User: The target is ribosomal RNA small subunit methyltransferase E from Cytophagales: MNIFYEPDIKNTLKLSEEESRHAIKVLRLTAGDLLYVVDGKGGYFKTQVSNAHEKRCELRILEEFPEFGKRDFYIHIAIAPTKNLDRIEWMVEKCVEIGVDEISFLQSRYSERKEIKIARIEKIAIGAMKQSLKAFLPKLNEMVRFEQFLKSDDFSGVQKFIAHLEESERKLLQHEIKTKEKYCILIGPEGDFSKEEISQAIASGFNPVSLGESRLRTETAGIVACHTLNLVNQ

The starting nanobody is: QVQLQESGGGLVQAGGSLRLSCAASAAIRSFNYMGWYRQAPGKERAAAAAAGSRGSTWAADSVKGRFTISRDNAKNTVYLQMNSLKPEDTAVYYCAAVRRNRLLEFYWGQGTQVTVSS

Where does it sit?

Model: Along the target's E63 to R71 strand and loop, and against nearby M1, Y44 and L133. Numbering is sequential along each chain, not an antibody scheme. All structures and binding effects here are computed rather than measured, and may be mistaken.

User: Taking this design as the incumbent, the best so far, would L104→Q raise or lower binding?

Model: Lower it, the prediction says. In CDR3, leucine nestles among target M1, Y44, F68 and L133. Glutamine keeps only M1 and adds Y36, probably being too polar for that greasy patch.

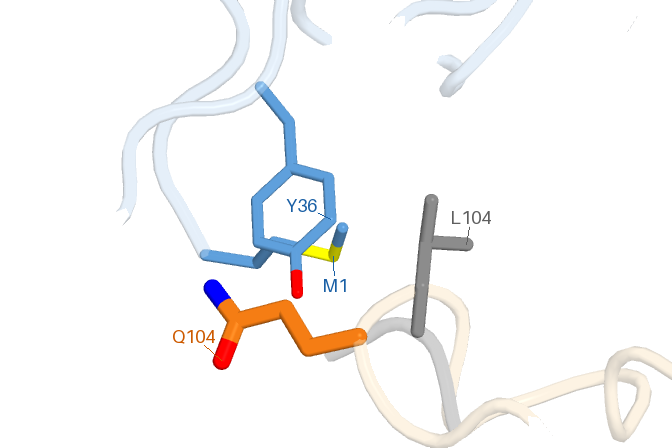
L104→Q by target M1 and Y36, with the old side chain gray, the new orange and target residues blue. Here and below, any dashes link polar atoms that lie close in one sampled model; the text goes by what most predictions agree on, which may be fewer bonds.

User: Imagine a mutant differing only by R54→V. How does its affinity compare?

Model: Predicted affinity is comparable, so the incumbent stays. This CDR2 arginine touches target F73 and Q234 but lies near positively charged R71. Valine removes that repulsion, touches R71 and F73, and hydrogen-bonds through its backbone to target K180, with no evident net benefit.

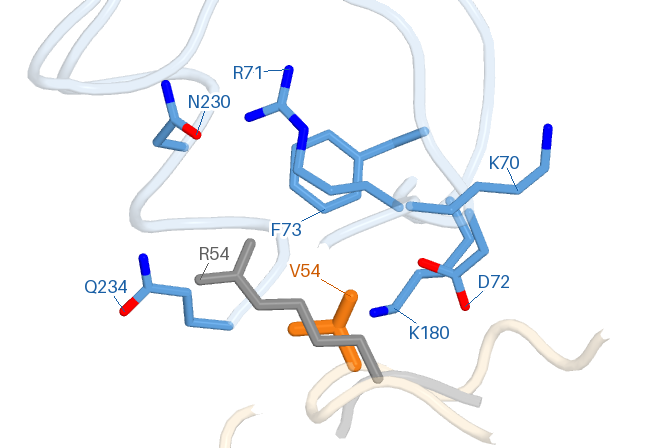
R54→V among target R71, F73, K180 and Q234.

User: How would Y33→I change the interaction?

Model: It is expected to weaken it greatly. The CDR1 tyrosine spans target F65, P66 and F68, whereas isoleucine only grazes F68. The nanobody shifts, and its framework R45 loses a salt bridge to target E63.

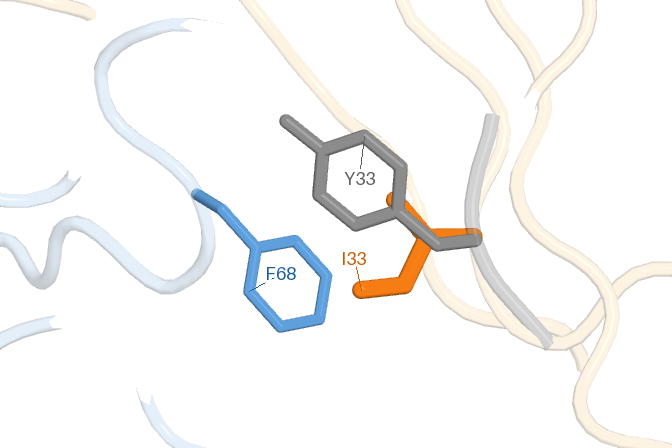
Y33→I beside target F68.

User: Does the L104→E mutant hold on as well as the incumbent?

Model: No, it is predicted to hold less well. Glutamate gives up leucine's whole hydrophobic patch for target Y36, presumably because burying a charge there is costly.

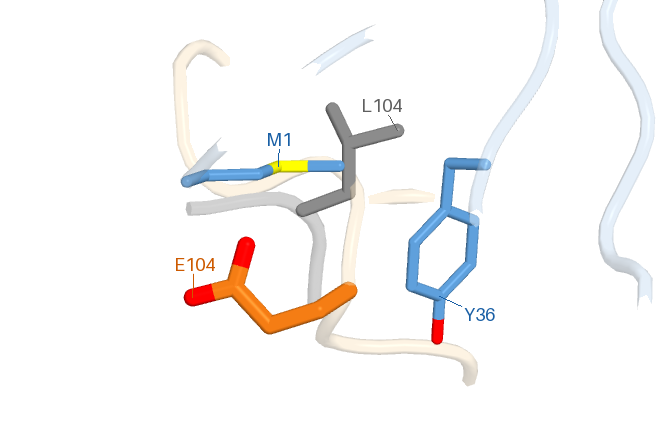
L104→E near target M1 and Y36.

User: Would W58→L raise or lower binding?

Model: Lower it, as modelled. The CDR2 tryptophan covers target P66 and E67, while the smaller leucine reaches only P66. Binder S56 also loses its hydrogen bond to the backbone of target K70, suggesting the broad ring helps seat the loop.

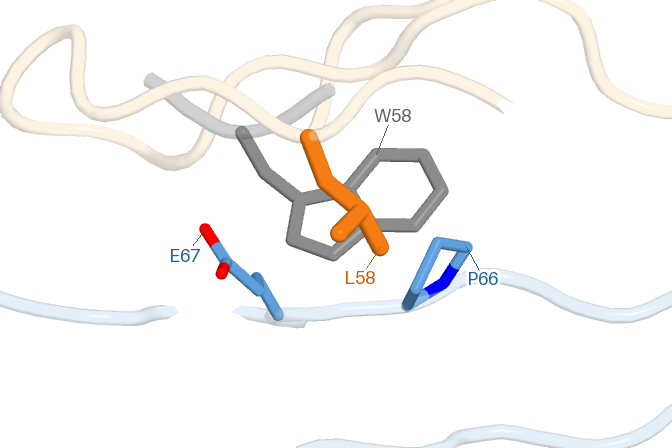
W58→L beside target P66 and E67.

User: With only S56→Y changed, how does affinity compare?

Model: Predicted affinity is higher, making this the incumbent. In CDR2, tyrosine trades serine's bond to the target K70 backbone for one to E67, and lies against both residues. The added surface may explain the gain.

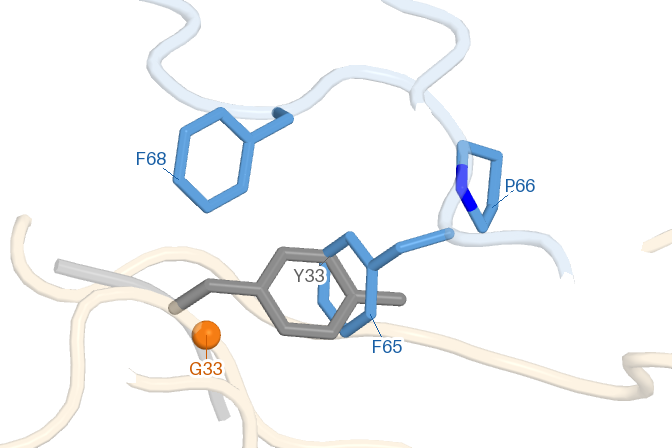
Y33→G among target F65, P66 and F68.

User: That needs setting in order: just before S56→Y comes Y33→G, made on the starting design. How would it change the interaction?

Model: It would weaken it greatly, the prediction says. Without a side chain, position 33 leaves target P66 and F68 and scarcely reaches F65. The edit is dropped, so the incumbent from here carries S56→Y alone.

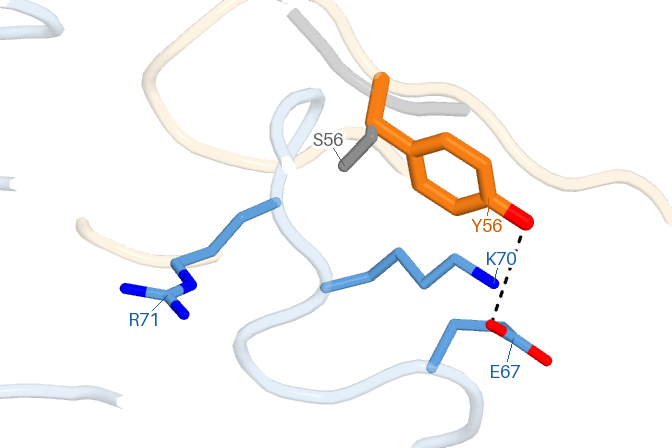
S56→Y by target E67, K70 and R71.

User: Does R102→S/L104→P hold on as well as that incumbent?

Model: No, its predicted hold is far weaker. CDR3 position 102 only brushes target L133 either way. Proline keeps target Y44 and gains a backbone hydrogen bond to Y36, but loses M1, F68 and L133. That loss is a plausible cause, though neither edit is tested alone.

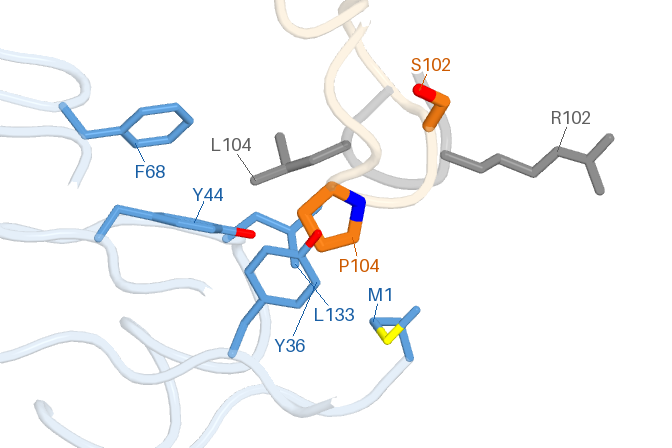
R102→S/L104→P with target M1, Y36, Y44, F68 and L133.

User: Would N32→I/R54→G raise or lower binding?

Model: Raise it, by prediction, and both edits join the incumbent. In CDR1, isoleucine meets target F68 where asparagine has no lasting contact. Glycine gives up target Q234 but removes a positive charge near K180, and the backbone of binder G55 now hydrogen-bonds to target D72. Either edit could be responsible.

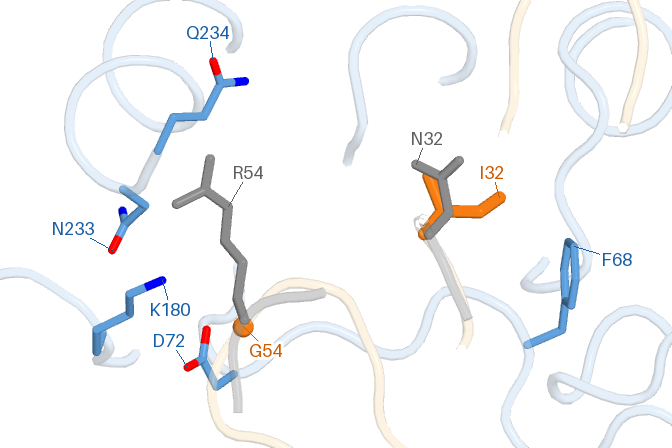
N32→I/R54→G with target F68, D72, K180 and Q234.

User: Imagine the incumbent with L103→I/F106→L. How does affinity compare?

Model: Computed affinity is roughly unchanged, and neither CDR3 edit is kept. Position 103 goes from skimming target L133 to touching M1, while 106 keeps target F65 and loses Y44. Small effects may cancel.

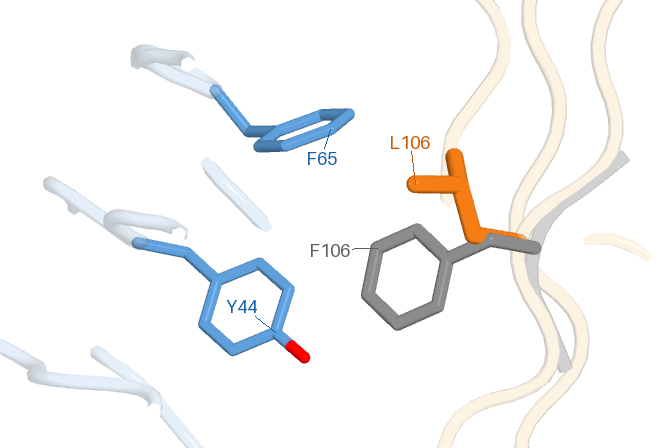
F106→L beside target Y44 and F65.

User: How would L104→F change the interaction?

Model: No real change is expected, so leucine stays. Phenylalanine retains target Y44, F68 and L133 and reaches M1, while binder R100 slips off L133. The patch seems to accept a larger hydrophobic group without rewarding it.

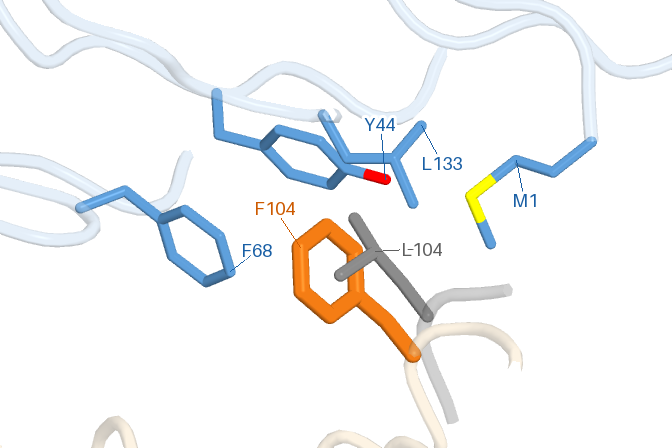
L104→F among target M1, Y44, F68 and L133.

User: Does the Y56→L mutant hold on as well?

Model: Yes, about as well in the prediction, and tyrosine stays. Leucine exchanges target E67 and K70 for D72, so the tyrosine's hydrogen bond appears dispensable in this design.

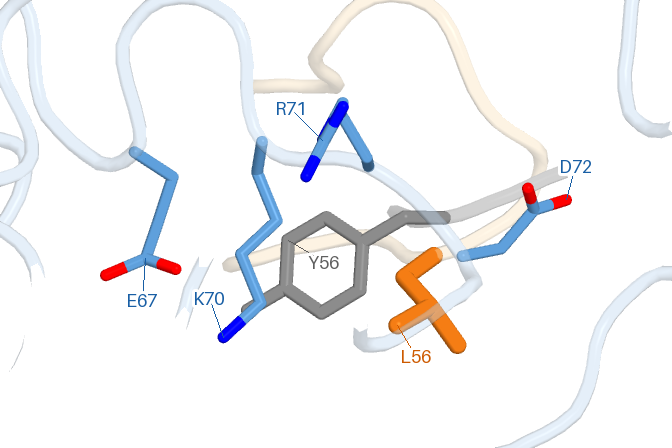
Y56→L by target E67, K70, R71 and D72.

User: Would Y33→L raise or lower binding?

Model: Predicted binding drops sharply. Leucine keeps target F68 but loses F65 and P66, and binder Y37 loses its hydrogen bond to the backbone of target E64. Hydrophobicity alone apparently cannot replace the ring.

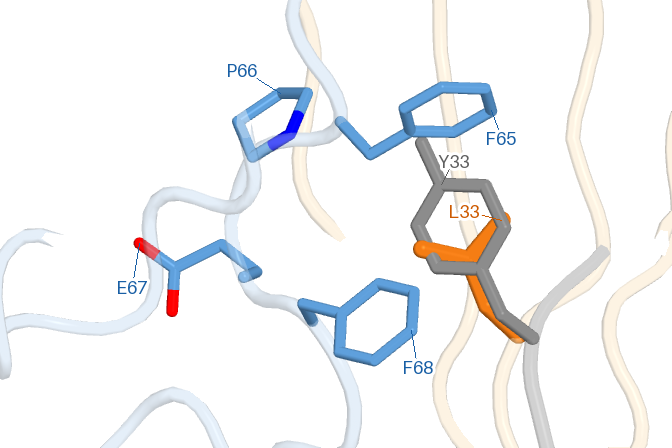
Y33→L beside target F65 through F68.

User: Picture a mutant differing only by F106→E. How does affinity compare?

Model: Predicted affinity is higher, and it becomes the incumbent. This CDR3 position leaves target Y44 and F65 to form a salt bridge with K46. Pairing with that lysine seems worth more than the aromatic contacts.

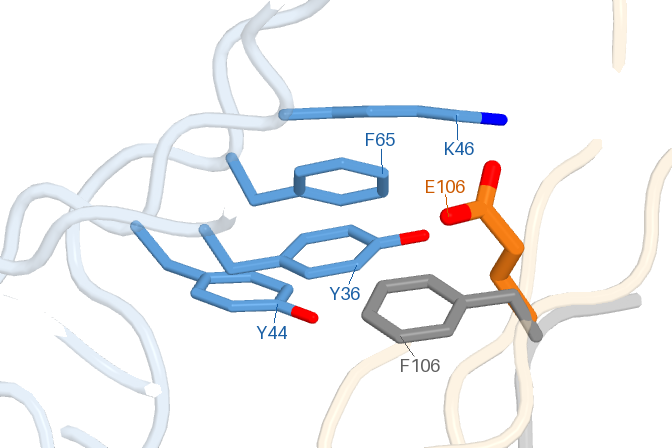
F106→E with target Y36, Y44, K46 and F65.

User: How would G55→M change the interaction?

Model: Hardly at all, as modelled, so glycine stays. The CDR2 backbone bond to target D72 survives. Methionine also leans on D72, but binder Y56 stops doing so, perhaps an even exchange.

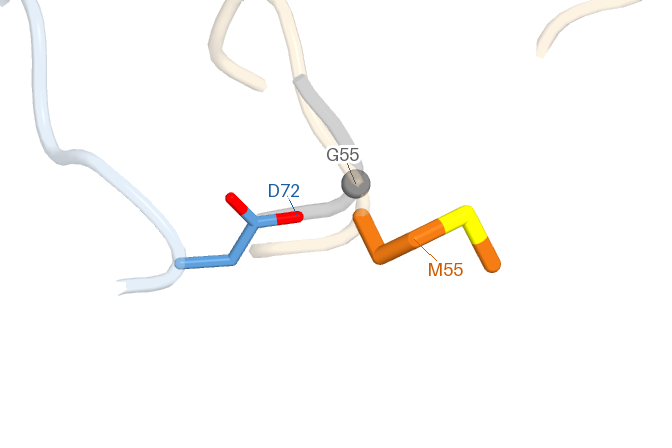
G55→M beside target D72.

User: Does the L103→F mutant hold on as well?

Model: Yes, its predicted hold is similar, and leucine stays. Both CDR3 side chains rest against target M1, and the ring finds no new partner.

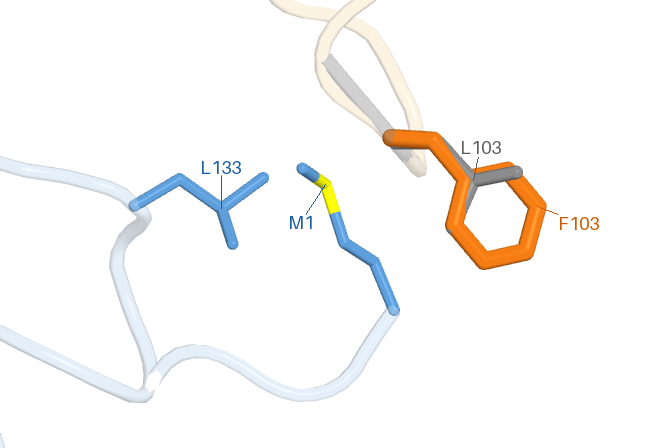
L103→F near target M1 and L133.

User: Would Y33→V raise or lower binding?

Model: It is expected to lower it greatly. Valine touches target F68 but falls short of F65 and P66, likely being too small to span them. Binder Y56 also loses its hydrogen bond to target E67.

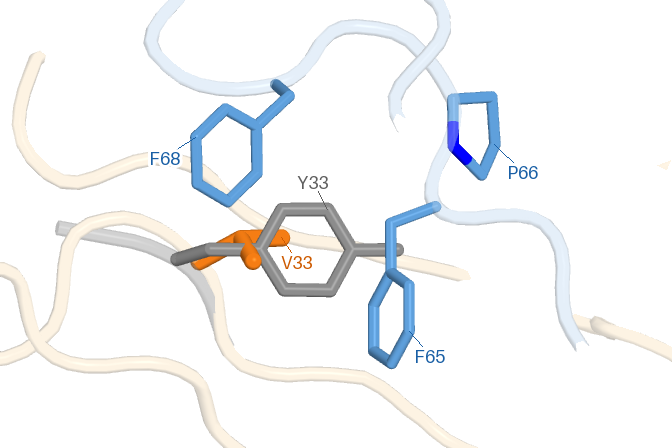
Y33→V among target F65, P66 and F68.

User: Which design comes out best?

Model: The incumbent with N32→I/R54→G/S56→Y/F106→E, predicted to bind far better than the start, with a confidently modelled interface: QVQLQESGGGLVQAGGSLRLSCAASAAIRSFIYMGWYRQAPGKERAAAAAAGSGGYTWAADSVKGRFTISRDNAKNTVYLQMNSLKPEDTAVYYCAAVRRNRLLEEYWGQGTQVTVSS

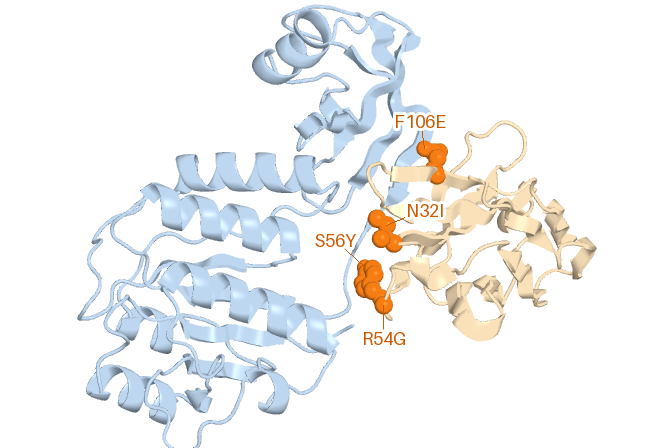
The whole complex, with the target pale blue, the binder pale orange and side chains that differ from the start as orange spheres.

User: What does this target want from a binder?

Model: The predictions favor a hydrophobic center with polar partners around it. Binder Y33 spans target F65, P66 and F68, and isoleucine, glycine, leucine and valine all fare far worse there. Binder 104 suits leucine or phenylalanine against target M1, Y44, F68 and L133, and binder 58 prefers tryptophan to leucine. Framework Y37, R45 and W108 meet the target's E63 to F65 strand.

Around that center, they favor glutamate at binder 106 facing target K46, a larger side chain such as tyrosine or leucine at binder 56, and binder I32 together with G54. Binder 55 and 103 tolerate the changes tried. They argue against shrinking the binder's rings at 33 and 58, and against polar, charged or probably proline residues at 104.